# Swaps at the Interface between a Nanobody and a ParE Toxin

## The surface the binder covers

The target is the ParE toxin from Cytophagales, the toxin half of the ParDE toxin-antitoxin system. The nanobody lies over a largely greasy patch of it: the end of a strand, the short turn that follows, and two helices that sit side by side. Rings and aliphatic side chains dominate the patch, with a positive charge at the strand and a negative one on the second helix. Every structure and every outcome described here is computed, not measured, so experiments could turn out differently.

Both chains are numbered sequentially from their first residue.

Target sequence: MDFNFELRYNPHIYLDIQKAVDFYTEETKSDQLGRRFIQHVEITLSKLNQAALNYQVRFDDVRMIPVPSFPFLVHYRVSEETNTVFVEAIFHVRENPETWQTRLKK

Starting binder sequence: QVQLQESGGGLVQAGGSLRLSCAASGTTLSSYINGWYRQAPGKERELVAGINTDGGTTYADSVKSRFTISRDNAKNTVYLQMNSLKPEDTAVYYCAAFKIRRLLTEYWGQGTQVTVSS

On the target, R8 and Y9 belong to the strand, P11 to I17 line the first helix, and I38, E42 and L45 line the second. The binder reaches them mostly through its third loop, CDR3. There F98 rests on P11 and Y14, I100 reaches Y9, I13 and L45, L104 lies between Y14 and I38, and E106 hydrogen-bonds to Y14. In CDR1, I33 covers Y9 and P11. In CDR2, D54 forms a salt bridge with R8, while the side chain of N52 hydrogen-bonds to the backbone of Y9. Framework residues Y37, L47 and W108 complete the contact around P11, H12, L15 and Y14.

Each candidate below is compared with the parent sequence, meaning the best design reached so far.

## R102G

The first candidate changes R102, in CDR3. Its recorded contact is a hydrogen bond from its own backbone to the target's E42. With R102G, the hold of the binder on the target is predicted to be unchanged, and the parent sequence keeps its arginine. G102 makes the same backbone hydrogen bond. Glycine has a backbone but no side chain, so the arginine side chain probably adds little here.

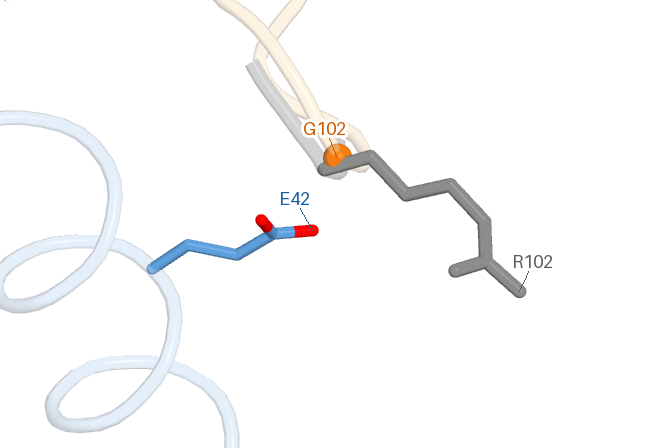
Close-up of R102G, with the old side chain in gray, the new one in orange and the target residue E42 in blue. Each close-up shows one of several predicted models, with close polar atoms joined by dashes; only those that persist from model to model count as bonds in the text.

## L103K

The next residue along CDR3, L103, sits only loosely near the target's I38, Q39 and E42. This candidate replaces it with lysine. With L103K, the binder may well bind the target more avidly, according to the model, and K103 is carried forward. The lysine stays near E42, whose opposite charge is a likely reason for the gain. Elsewhere F98 picks up I13, while I100 loses its contact with Y9.

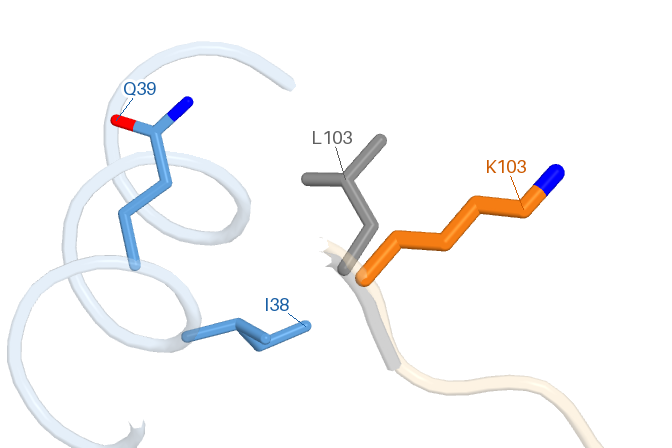
Close-up of L103K, with target residues I38 and Q39 drawn.

## L104Y

L104 fills the space between Y14 on the target's first helix and I38 on its second. The swap puts a tyrosine there. Carrying L104Y, the binder is predicted to be improved in binding relative to the parent sequence, and Y104 is carried forward. The new side chain covers I17 as well as Y14 and I38, and the residue's backbone now hydrogen-bonds to E42. I33 gains Y14 and I100 regains Y9, but F98 lets go of P11 and I13, and R102 loses its backbone bond to E42. The larger tyrosine ring probably covers more of the groove between the helices.

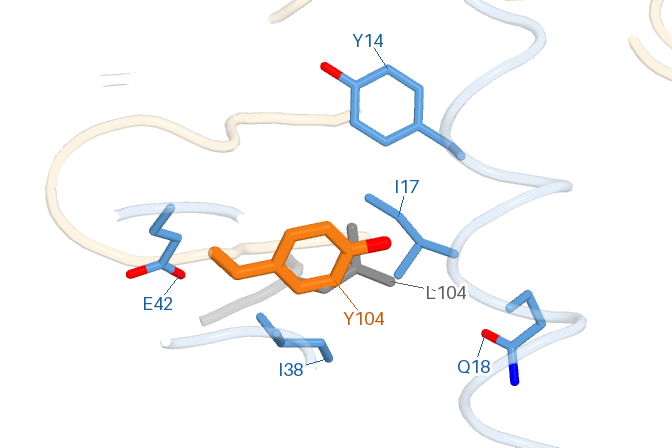
Close-up of L104Y, with target residues Y14, I17, Q18, I38 and E42 drawn.

## G50L, I100L and Y104L

Three swaps arrive together here. G50, in CDR2, lies close to the target's P11 with only light contact. I100 rests on Y9 and L45, and Y104 holds the positions just described. The triple variant is predicted to bind the target much less avidly than the parent sequence, which stays as it was. The model cannot place this binder reliably, so there are no new contacts to interpret. Nothing here shows which of the three leucines does the harm.

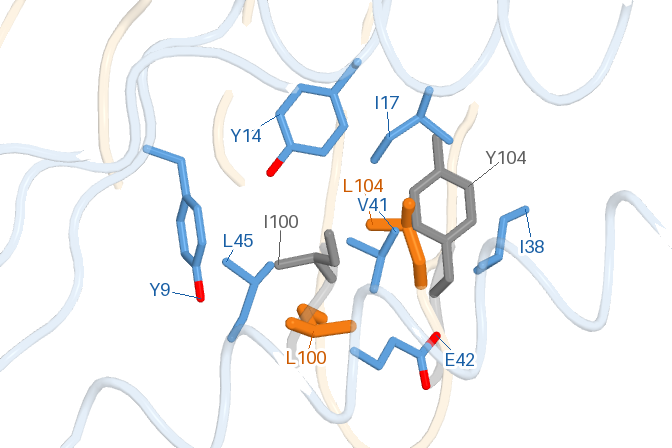
Close-up of I100L and Y104L, laid onto the earlier design's pose, with target residues Y9, Y14, I17, I38, V41, E42 and L45 drawn.

## I33T, K99I and Y104L

This candidate also combines three swaps. I33 covers Y9, P11 and Y14; K99, in CDR3, has no lasting contact with the target; Y104 spans Y14, I17 and I38 and bonds to E42 through its backbone. Against the target, the triple variant is predicted to perform better than the parent sequence, and all three swaps are carried forward. T33 keeps only P11, I99 comes lightly near Y9, and L104 keeps I38 and the backbone bond to E42. F98 now reaches Y9, P11 and I13 as well as Y14, though R45 in the framework loses L15. The wider reach of F98 may account for the gain, but the swaps are not separated, so none can be credited alone.

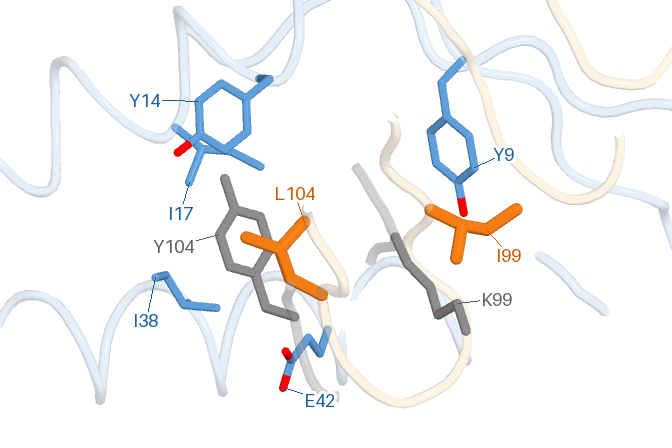
Close-up of Y104L and K99I, with target residues Y9, Y14, I17, I38 and E42 drawn.

## T33L

T33 rests on P11 at the start of the target's first helix. The swap exchanges it for leucine. With T33L, the hold of the binder on the target is predicted to loosen greatly, and T33 stays. L33 still lies against P11, but F98 and I100 both lose Y9, and L104 loses its backbone bond to E42, even as R102 gains one. The bulkier leucine may disturb the neighboring CDR3. Size cannot be the whole story, since the similarly large I33 served in earlier parents.

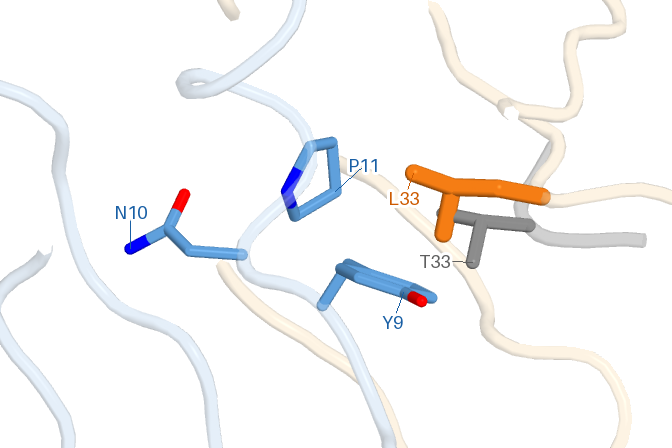
Close-up of T33L, with target residues Y9, N10 and P11 drawn.

## F98I

F98 sits at the center of the CDR3 contact, touching Y9, P11, I13 and Y14. Here isoleucine takes its place. With F98I, the binder may well bind the target less avidly, by the model's estimate, and F98 is retained. I98 keeps only Y14, while R45 recovers L15. Isoleucine is greasy too, but it is smaller and has no ring, which probably leaves part of the patch uncovered.

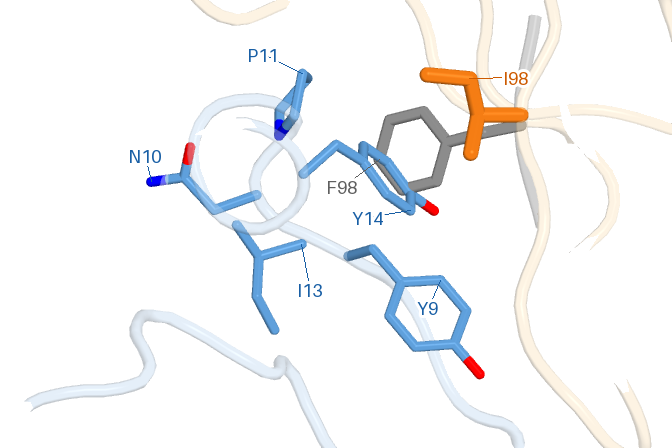
Close-up of F98I, with target residues Y9, N10, P11, I13 and Y14 drawn.

## G50S

G50 lies lightly against P11, where CDR2 passes close to the target. Serine adds one of the smallest side chains available. Carrying G50S, the binder is predicted to be severely impaired in binding relative to the parent sequence, and G50 remains. The model finds no dependable placement, so contacts cannot explain the result. One plausible reading is that there is little room for any side chain here.

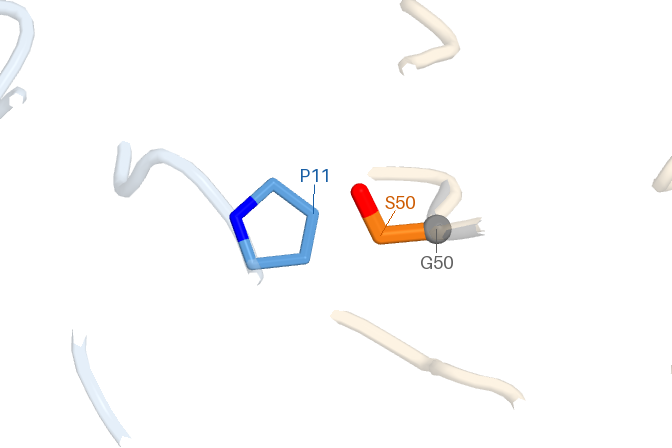
Close-up of G50S, laid onto the earlier design's pose, with target residue P11 drawn.

## F98Y

This candidate returns to F98 and its contacts with Y9, P11, I13 and Y14. Tyrosine keeps the ring and adds a hydroxyl group. The F98Y variant is likely, in the model's view, to bind the target far less avidly than the parent sequence, so F98 stays. Y98 holds on to Y14 alone, and N52 loses its hydrogen bond to the backbone of Y9. The polar hydroxyl is probably unwelcome among mostly greasy neighbors.

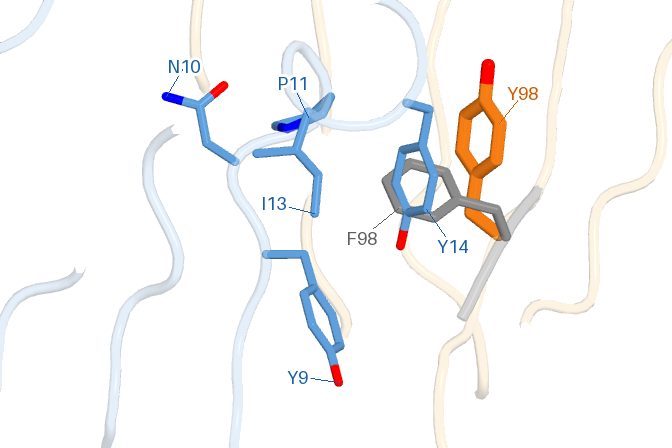
Close-up of F98Y, with target residues Y9, N10, P11, I13 and Y14 drawn.

## E106M

E106, near the end of CDR3, both hydrogen-bonds to Y14 and lies against it. Methionine is similar in length but carries no charge. Against the target, the E106M variant is predicted to perform worse than the parent sequence, and E106 is kept. M106 still lies against Y14, but the hydrogen bond is gone. Its loss is the likely reason for the decline.

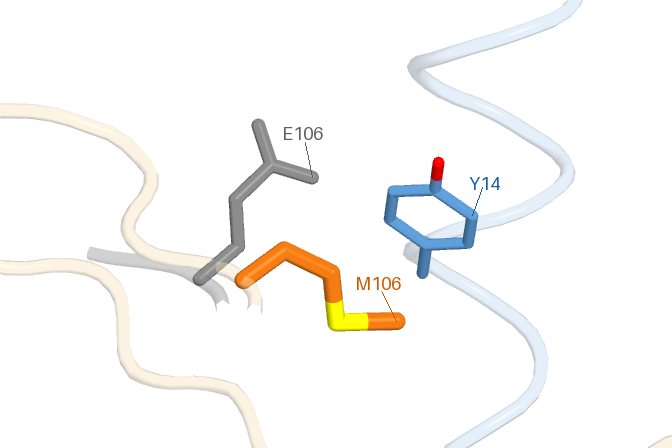
Close-up of E106M, with target residue Y14 drawn.

## L104Q

L104 rests on I38 and bonds to E42 through its backbone. The swap brings in glutamine, which has a polar amide. With L104Q, the hold of the binder on the target is predicted to loosen greatly, and L104 stays. Q104 has no lasting contact with the target, and F98 loses I13. A polar side chain is probably a poor partner for the greasy I38.

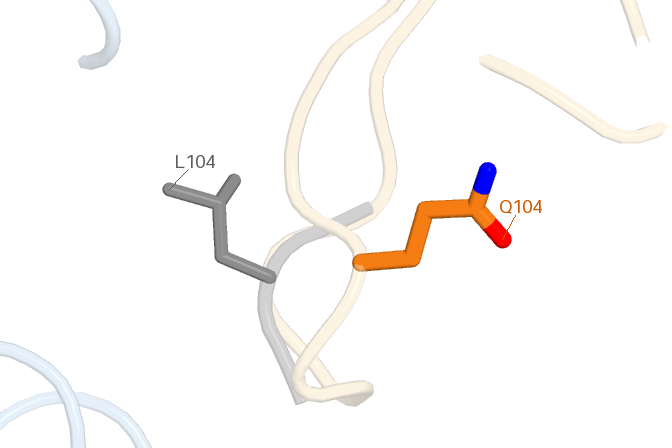
Close-up of L104Q, with the old binder laid onto the new pose and no target residue close enough to be drawn.

## G50M

The next swap is at G50, the glycine close to P11, and gives it the long, flexible side chain of methionine. With G50M, the binder may well bind the target much less avidly, the model suggests, and the glycine remains. Again no trustworthy placement emerges, so there are no contacts to examine. Crowding at this close approach would fit the result, though it remains an inference.

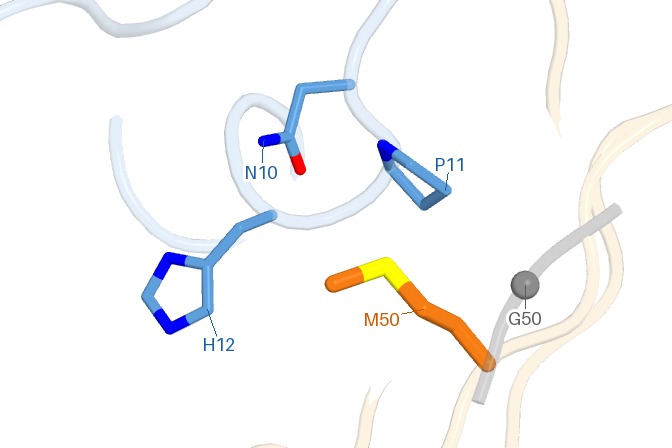
Close-up of G50M, with target residues N10, P11 and H12 drawn.

## F98H

Histidine now takes the place of F98, which touches Y9, P11, I13 and Y14. Carrying F98H, the binder is predicted to be impaired in binding relative to the parent sequence, and F98 stays. H98 keeps only Y14. T33 gains Y14, but E106 loses both its hydrogen bond and its packing there, and W108 loses Y14 too. Histidine's ring is smaller and more polar than phenylalanine's, which probably suits this greasy patch less well.

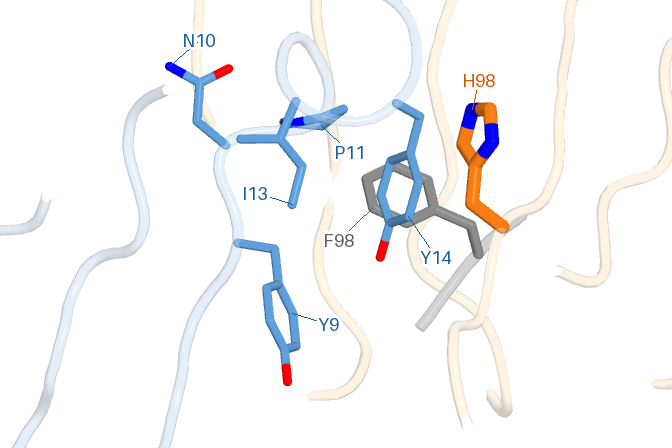
Close-up of F98H, with target residues Y9, N10, P11, I13 and Y14 drawn.

## D54H

D54, in CDR2, lies against R8 on the target's strand and forms a salt bridge with it. Histidine replaces it in this candidate. The D54H variant is predicted to bind the target less avidly than the parent sequence, which keeps D54. H54 still touches R8 and hydrogen-bonds to it, but N52 loses its bond to the backbone of Y9. The missing negative charge opposite R8 is the likely cause.

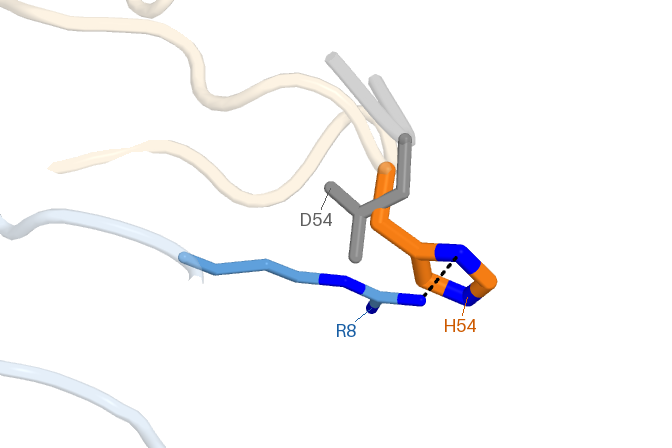
Close-up of D54H, with target residue R8 drawn.

## R102G in the present parent

The arginine-to-glycine swap is made once more, now in a parent that carries T33, I99 and K103. In this setting R102 has only a light contact with E42. Against the target, the R102G variant is predicted to perform better than the parent sequence, and G102 is carried forward. G102 sits just as lightly near E42, so the contacts do not explain the gain. The same swap made no difference in the starting design, which shows that its value depends on the surrounding sequence.

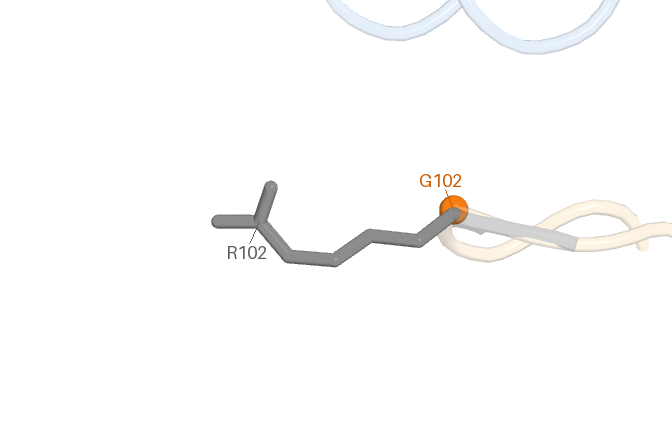
Close-up of R102G, with no target residue close enough to be drawn.

## T53I and F98W

Two swaps come together here. T53, in CDR2, hydrogen-bonds to R8, and F98 touches Y9, P11, I13 and Y14. With T53I and F98W, the hold of the binder on the target is predicted to tighten, and both are carried forward. I53 gives up the hydrogen bond but lies against R8, and W98 keeps all of the phenylalanine's partners. Tryptophan's larger ring system may strengthen the greasy contact, but the two swaps are not tested apart.

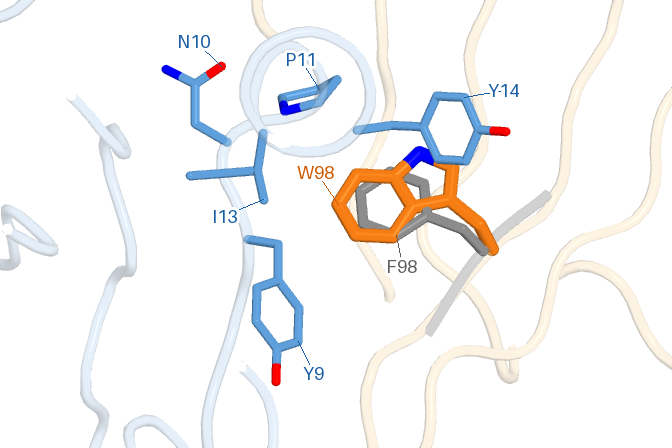
Close-up of F98W, with target residues Y9, N10, P11, I13 and Y14 drawn.

## G102M

G102 sits lightly near E42 and S46 on the target's second helix. Methionine gives this position a long, uncharged side chain. With G102M, the binder may well bind the target much less avidly, according to the prediction, and G102 stays. M102 makes only light contact with E42, while the neighboring K103 loses its own contact there. Losing that pairing of opposite charges probably contributes.

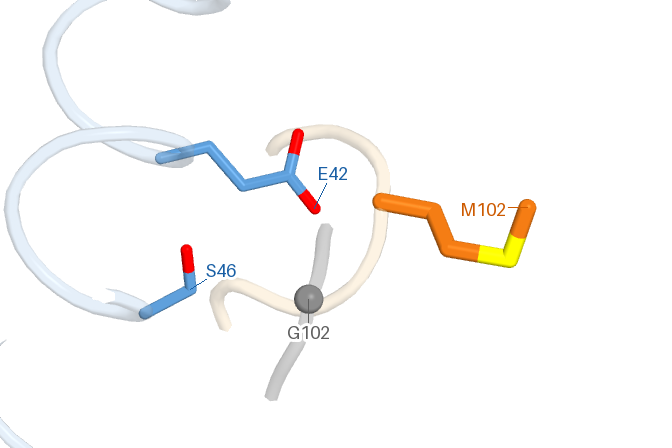
Close-up of G102M, with target residues E42 and S46 drawn.

## W98M

W98 covers Y9, P11, I13 and Y14, and this candidate replaces it with methionine. Carrying W98M, the binder is predicted to be severely impaired in binding relative to the parent sequence, and W98 remains. The binder shifts on the target, and M98 touches only Y14. T33 and I100 gain Y14 and G102 gains a backbone bond to E42, but I99 loses Y9, and I100 loses both its packing and its backbone bond there. A flexible chain without a ring probably cannot replace the broad tryptophan.

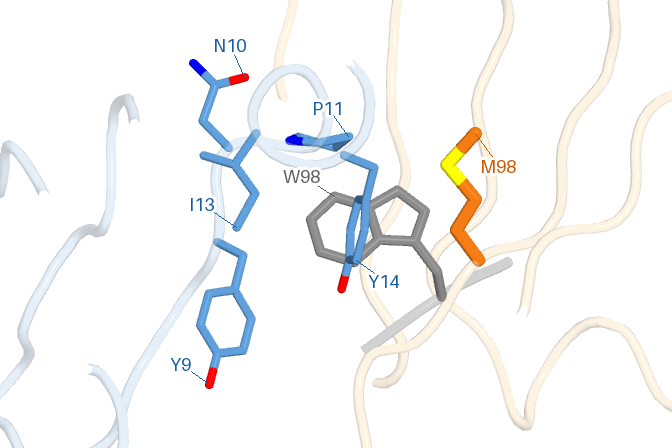
Close-up of W98M, with target residues Y9, N10, P11, I13 and Y14 drawn.

## The best design

The best design is the parent sequence carrying T33, I53, W98, I99, G102 and K103. It is predicted to bind far better than the starting design.

Final binder sequence: QVQLQESGGGLVQAGGSLRLSCAASGTTLSSYTNGWYRQAPGKERELVAGINIDGGTTYADSVKSRFTISRDNAKNTVYLQMNSLKPEDTAVYYCAAWIIRGKLTEYWGQGTQVTVSS

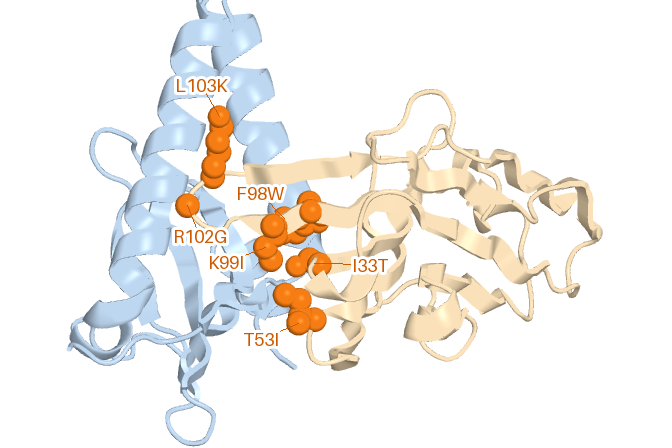
The whole final complex, with the target in pale blue, the binder in pale orange and the side chains that differ from the start shown as orange spheres.

## What this target wants from a binder

The predictions favor a broad, greasy aromatic side chain at position 98, set against the target's Y9, P11, I13 and Y14. Phenylalanine serves well, and tryptophan appears in the best design, though it arrived together with T53I. Isoleucine, methionine, histidine and tyrosine all fare worse there, so neither greasiness nor a ring is enough alone.

Position 104 favors a side chain that can rest on I38. Leucine and tyrosine both appear in successful parents, while the polar glutamine does badly.

Charge matters at the edges. The predictions favor aspartate at 54 facing R8, glutamate at 106 bonding to Y14, and lysine at 103 near E42.

At position 50, glycine is the safe choice: serine and methionine each do great predicted harm, and leucine fails as part of a triple swap. At 102, glycine is neutral or helpful depending on its surroundings, and methionine is best avoided. At 33, threonine is favored over leucine in the later parent, though its own share in the earlier gain is unknown, as is that of I99.

Overall, the predictions favor a wide aromatic center, a greasy contact with the second helix and well-matched charges around them, with no added bulk where CDR2 passes close to P11.